Researcher: The target is a GNAT family acetyltransferase from Pseudomonadota, and the site is a mostly helical patch of its surface.

Target sequence: MAEFEVTGSPAADDLTTIGDALSAFNLDDVGPSERRPLAVLIRDTDGNVTGGLSGYTAWGWLFTQLLYIPDKERGKGLAGKILSLAEEEAAARGCRGAWIDTFNPQALRAYQRQGYELFGELPEFPKGRTRTFLRKRLD

Starting nanobody: DVQLQASGGGSVQAGGSLRLSCVASQNIEDFNFTGWYRQVPGSQRERVALILDDYKRYAGSVEGRFTISRDNAKNSIYLQMNNLKPEDSAVYYCRAQRPRSYWGQGTQVTVSS

Modelled complex:
């Protein structure tokens, strides 16, 4: 019989147990995720990272978790260039698609210019904004 | 529409050199990146090199031997291939991306032992 606990302060080891169990199940069910980090870094003239894209590829899809263009670099088409490099790398890894979400209207327009298509949204996430979910095939 | 014309392939002995050229029908600065890919029959097309502004990226198997470059005035992308090996034999395709990809017709490179 299952016993339950609701907590806002789970132990790190308990979270690891959940993650490991799910990973083992998924490995048996659909094979290895082949999860690999992916980043496209913007560096200044001193070599310091000032922005870019980070995410990962898994199960044939690129998820872009973070995309930040420094204020000084905006208006120069860098979002499209960074996304193009990330997509090329994901495709080289064998990925068939990419997806991203945003509540920033300017980011939404940039993703649409890059060929992403809206496939879902959640209102008031955060309050006053709609979070949009977009996808693009890479194959 | 964008047209890419690849040329410069041919047959060469191992250790030799070839230079591939690709001429675009539009300004290559309008693309996010341009590059060279290759394909052996029965295999997936693989990246050989790409260039975006001053940024260049190579497949590990060709790094140090191949150099990608571009000449914006001639709307051309080049691949200098030095110290060629038999495993470099393939059809080579140029690519330009904005964000849709456009591909050249391919040029055969054959490297004999």
């Amino acid at each position: 019989m299952a016993e339950f606990e609701v907590t806002g302060s789970p132990a790190a080891d308990d979270l690891t147990t959940i993650g490991d169990a799910l990973s083992a199940f998924n490995l048996d069910d659909v094979g290895p995720s082949e999860r690999r980090p992916l980043a496209v870094l913007i560096r200044d003239t001193d070599g310091n990272v000032t922005g870019g894209l980070s995410g990962y590829t898994a199960w044939g899809w690129l998820f872009t978790q973070l995309l930040y263009i420094p204020d000084k670099e905006r208006g120069k088409g860098l979002a499209g260039k960074i996304l193009s490099l990330a997509e090329e790398e994901a495709a080289a890894r064998g990925c068939r698609g990419a997806w991203i979400d945003t509540f920033n209207p300017q980011a939404l327009r940039a993703y649409q210019r890059q060929g992403y298509e809206l496939f879902g949204e959640l209102p008031e996430f955060p309050k006053g904004r709609t979070r949009t979910f977009l996808r693009k095939r890479l194959d | 529409d964008v047209q890419l014309q690849a040329s410069g392939g041919g047959s060469v002995q191992a250790g030799g050199s070839l230079r591939l050229s690709c001429v675009a029908s539009q300004n290559i600065e309008d693309f996010n990146f341009t590059g060279w890919y290759r394909q052996v029959p029965g295999s997936q097309r693989e990246r050989v090199a790409l260039i975006l502004d001053d940024y260049k990226r190579y497949a590990g198997s060709v790094e140090g031997r191949f150099t990608i470059s571009r000449d914006n005035a001639k709307n051309s992308i080049y691949l200098q291939m030095n110290n060629l090996k038999p495993e470099d034999s393939a059809v080579y395709y140029c690519r330009a991306q904005r964000p849709r990809s456009y591909w050249g017709q391919g040029t055969q490179v054959t490297v004999s032992s």

How do they meet?

Modeller: All structures and binding changes here are computed by a predictive model, not measured. Numbering runs sequentially along each chain. The target's acidic E88 and E89 form salt bridges with the binder's framework R47, and E88 also hydrogen-bonds to framework Y37. The binder's CDR loops add contacts there and at target K81, S84, L85 and Q114.

Researcher: Does mutating the binder with R57W and R95L make its predicted binding less effective?

Modeller: Yes, far less. R57 in CDR2 formed a salt bridge with target E89, while R95 in CDR3 grazed target E88. The variant has no reliable pose, perhaps because it loses two positive charges beside an acidic patch.

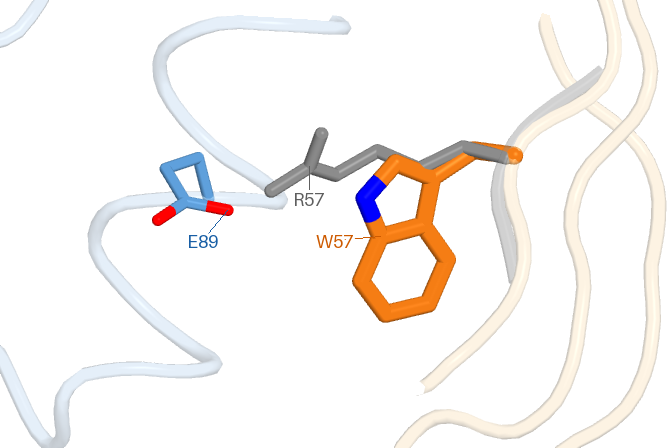
R57W overlaid on the earlier pose near target E89, with the old side chain gray, the new orange and the target's residues blue. Each close-up shows one of several predicted models, with close polar atoms joined by dashes; some don't hold up in repeat predictions, and the text doesn't count them.

Researcher: Does the Y55F, R95S variant retain less predicted affinity than the start?

Modeller: Yes, much less, and it cannot be placed confidently. Y55 in CDR2 lay against target L85. Phenylalanine keeps the ring but drops the hydroxyl, while serine removes the charge near target E88. Either could be responsible.

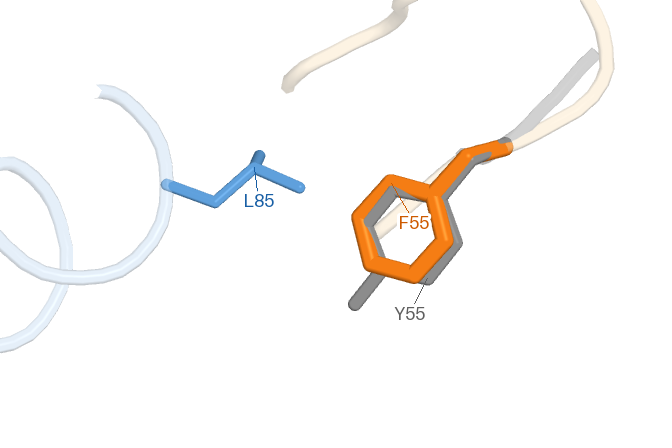
Y55F overlaid on the earlier pose, with target L85.

Researcher: With L52V and R57T, is modelled binding tighter or looser?

Modeller: Far looser, with no dependable pose. L52 in CDR2 rested against target K81 and L85. Valine may be too short to do likewise, and threonine cannot replace the salt bridge to target E89.

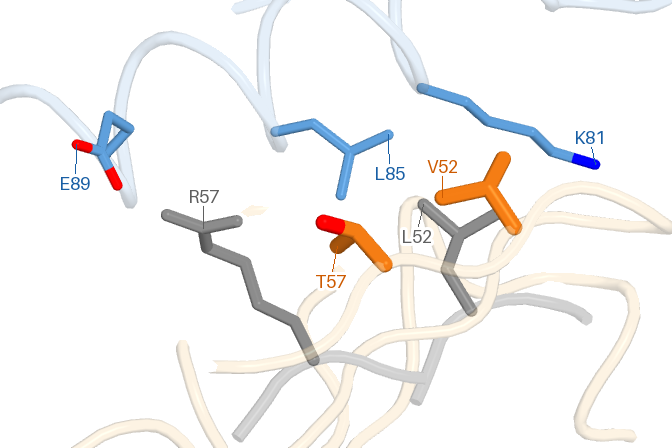
L52V and R57T, with target K81, L85 and E89.

Researcher: Are N32H and R100K expected to make the binder less effective?

Modeller: No, more effective, making this the best design so far. N32 in CDR1 touched and hydrogen-bonded to target S84. Histidine keeps both interactions, lies against target G80 and K81, and hydrogen-bonds to the G80 backbone, although binder Q97 loses its hydrogen bond to S84. Binder position 100 has no steady contact before or after, so histidine is the likelier contributor, but it is not isolated. Both mutations carry forward.

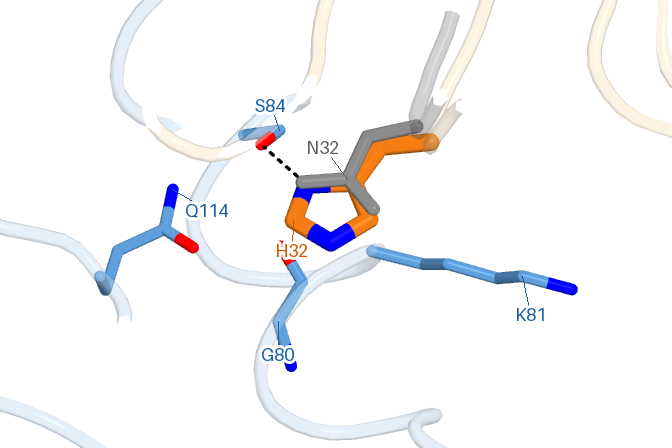
N32H, with target G80, K81, S84 and Q114.

Researcher: Does adding R95A and P99G leave less predicted affinity than the best design so far?

Modeller: Yes, far less, and the placement becomes uncertain. P99 in CDR3 sat against target R113 and Q114. Glycine removes that ring and may loosen the loop, while alanine removes the charge near target E88.

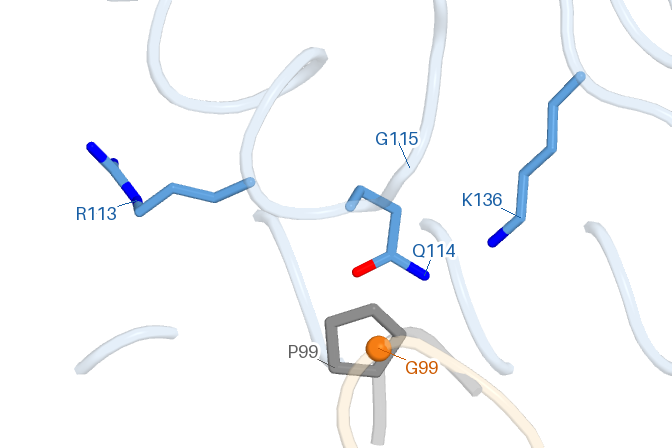
P99G overlaid on the earlier pose, with target R113, Q114, G115 and K136.

Researcher: Do H32N and R57L tighten or loosen predicted binding?

Modeller: They loosen it greatly, leaving no clear pose. Asparagine presumably gives up histidine's contacts with target G80 and K81. However, the start held a pose with N32, which points toward the lost salt bridge to target E89.

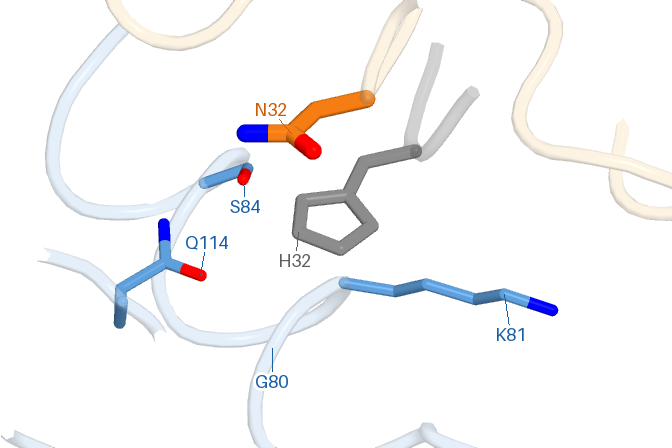
H32N, with target G80, K81, S84 and Q114.

Researcher: Do L52Y and D53T make modelled binding less effective?

Modeller: Yes, far less, without a trustworthy pose. D53 in CDR2 paired its negative charge with target K81, which threonine cannot do. Tyrosine may also be too bulky where leucine met target K81 and L85.

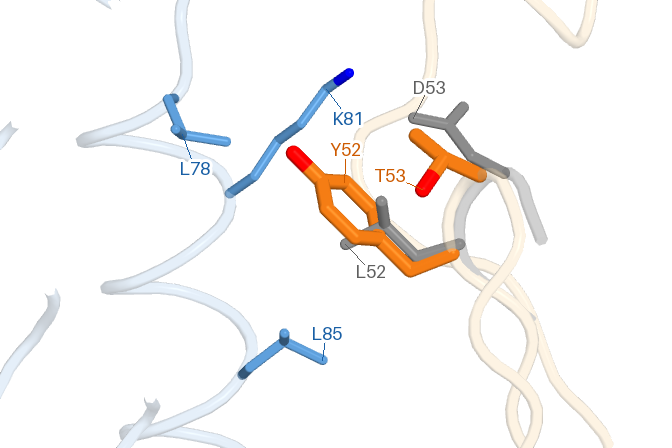
L52Y and D53T overlaid on the earlier pose, with target L78, K81 and L85.

Researcher: Does the F33L, R95G variant hold less computed affinity than the best design so far?

Modeller: Yes, much less, and its position is unresolved. F33 in CDR1 covered target S84 and E88 with a broad ring that leucine lacks. Binder R95 also disappears again, so it may matter more than its faint contact suggests.

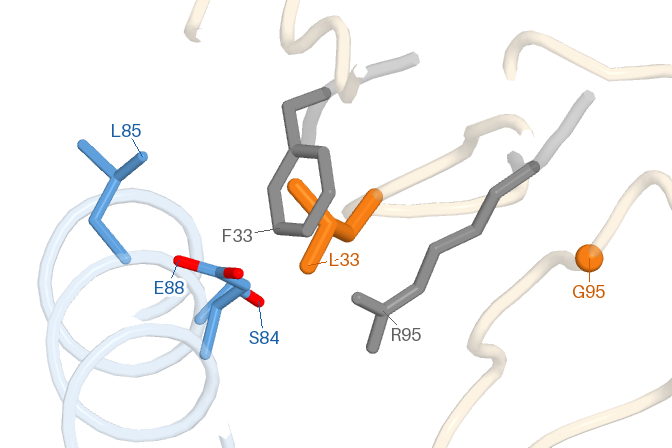
F33L and R95G, with target S84, L85 and E88.

Researcher: Is the L50G, L52I variant predicted to bind more tightly or more loosely?

Modeller: Far more loosely, with no convincing pose. L50 in CDR2 pressed against target E88, and glycine probably leaves a gap. Isoleucine branches nearer the backbone than leucine and may fit target K81 and L85 poorly.

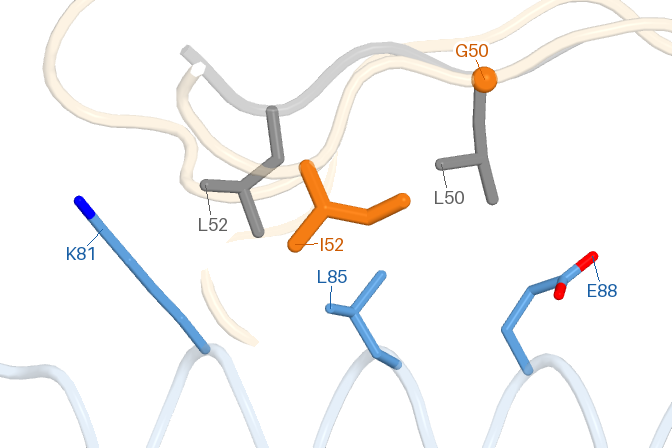
L52I and L50G overlaid on the earlier pose, with target K81, L85 and E88.

Researcher: Do H32G and R57Q weaken expected binding?

Modeller: Yes, greatly, and no reliable pose remains. Glycine strips away the side chain that met target G80, K81 and S84. Glutamine is polar but lacks the charge that paired with target E89.

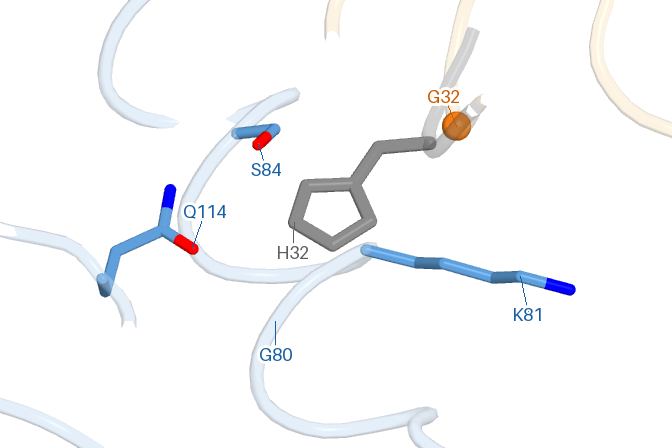
H32G overlaid on the earlier pose, with target G80, K81, S84 and Q114.

Researcher: Does the Q97T, P99S variant retain less predicted affinity?

Modeller: Yes, far less. Binder Q97 only brushed target S84, while P99 met target R113 and Q114. Two small polar replacements might reshape CDR3, but with the pose uncertain, the contacts cannot settle the cause.

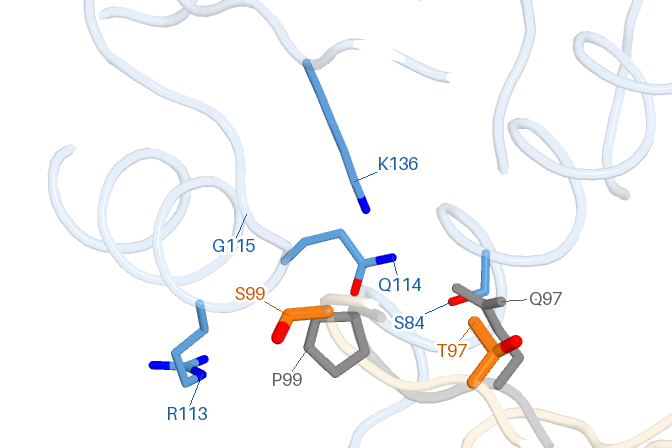
P99S and Q97T, with target S84, R113, Q114, G115 and K136.

Researcher: With L52I and P99L, is computed binding tighter or looser?

Modeller: Much looser, with no secure placement. Both replacements are nonpolar, so the trouble may be shape, either against target K81 and L85 or where proline met target R113 and Q114.

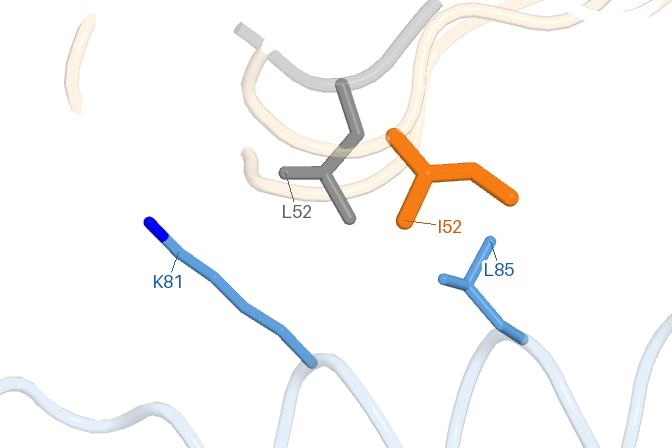
L52I overlaid on the earlier pose, with target K81 and L85.

Researcher: Are F33M and L52A predicted to make the binder less effective?

Modeller: Yes, far less, and the pose is doubtful. A flexible chain replaces the ring over target S84 and E88, and a methyl group replaces the side chain against target K81 and L85. Together they probably thin the packing along the helix.

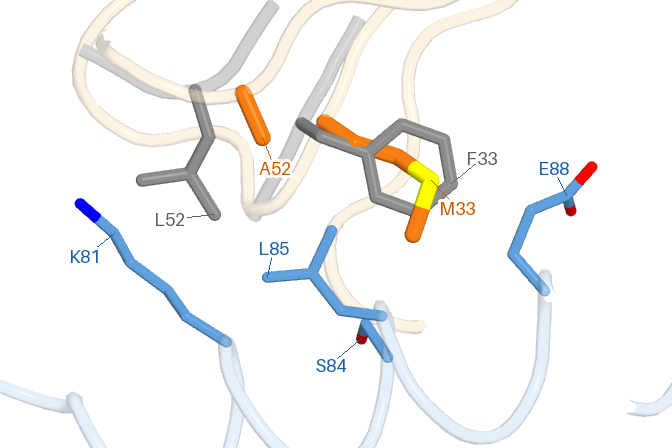
F33M and L52A, with target K81, S84, L85 and E88.

Researcher: Does the R98E, P99T variant keep less modelled affinity?

Modeller: Yes, much less, with no settled pose. R98 in CDR3 only skimmed target S84, but glutamate brings negative charge toward an acidic helix. Branched threonine may also sit poorly where proline met target R113 and Q114.

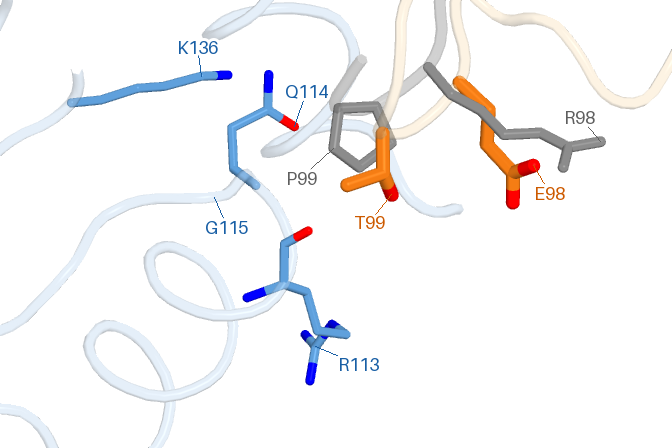
P99T and R98E overlaid on the earlier pose, with target R113, Q114, G115 and K136.

Researcher: Do E29D and P99A give tighter or looser predicted binding than the best design so far?

Modeller: Far tighter, and both mutations are kept. Proline touched target R113 and Q114. Alanine keeps the Q114 contact and gains a hydrogen bond from its backbone to target K136. Position 29 in CDR1 has no steady contact either way, so alanine is the likelier cause, though not isolated. It may let the loop settle without glycine's floppiness, serine's polarity or the bulk of leucine and threonine, but each of those came with another mutation.

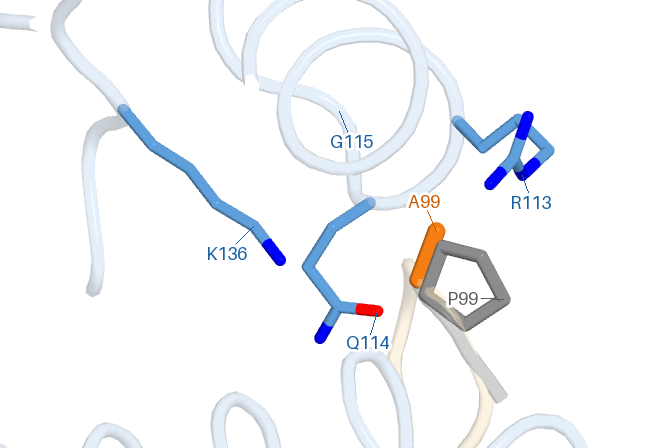
P99A, with target R113, Q114, G115 and K136.

Researcher: Which design is best overall?

Modeller: The one carrying E29D, N32H, P99A and R100K. It is predicted to bind far better than the start, with moderate confidence in its interface. There, the backbone of binder R98 hydrogen-bonds to target S84, and binder Y55 is no longer a steady contact.

Final sequence: DVQLQASGGGSVQAGGSLRLSCVASQNIDDFHFTGWYRQVPGSQRERVALILDDYKRYAGSVEGRFTISRDNAKNSIYLQMNNLKPEDSAVYYCRAQRAKSYWGQGTQVTVSS

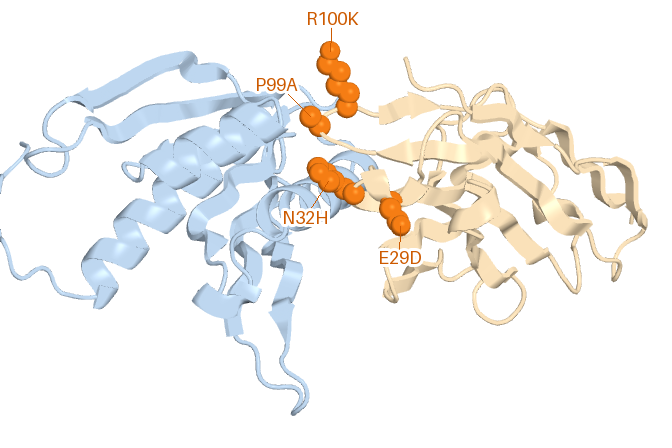
The final complex, with the target pale blue, the binder pale orange and side chains that differ from the start as orange spheres.

Researcher: What does this target want from a binder?

Modeller: The predictions favor complementary charges along the target's helix: binder R47 and R57 at the acidic E88 and E89 patch, and binder D53 at target K81, with binder Y37 hydrogen-bonding to E88. Between them, they favor an aromatic ring at binder position 33 and leucines at 50 and 52. At the edges, they favor histidine at 32, reaching target G80 and S84, and alanine at 99, beside target Q114 and K136.

They disfavor removing binder R57 or R95, reshaping L52, or trimming F33 or L50. Because the mutations came in pairs, each preference for a single position remains an inference.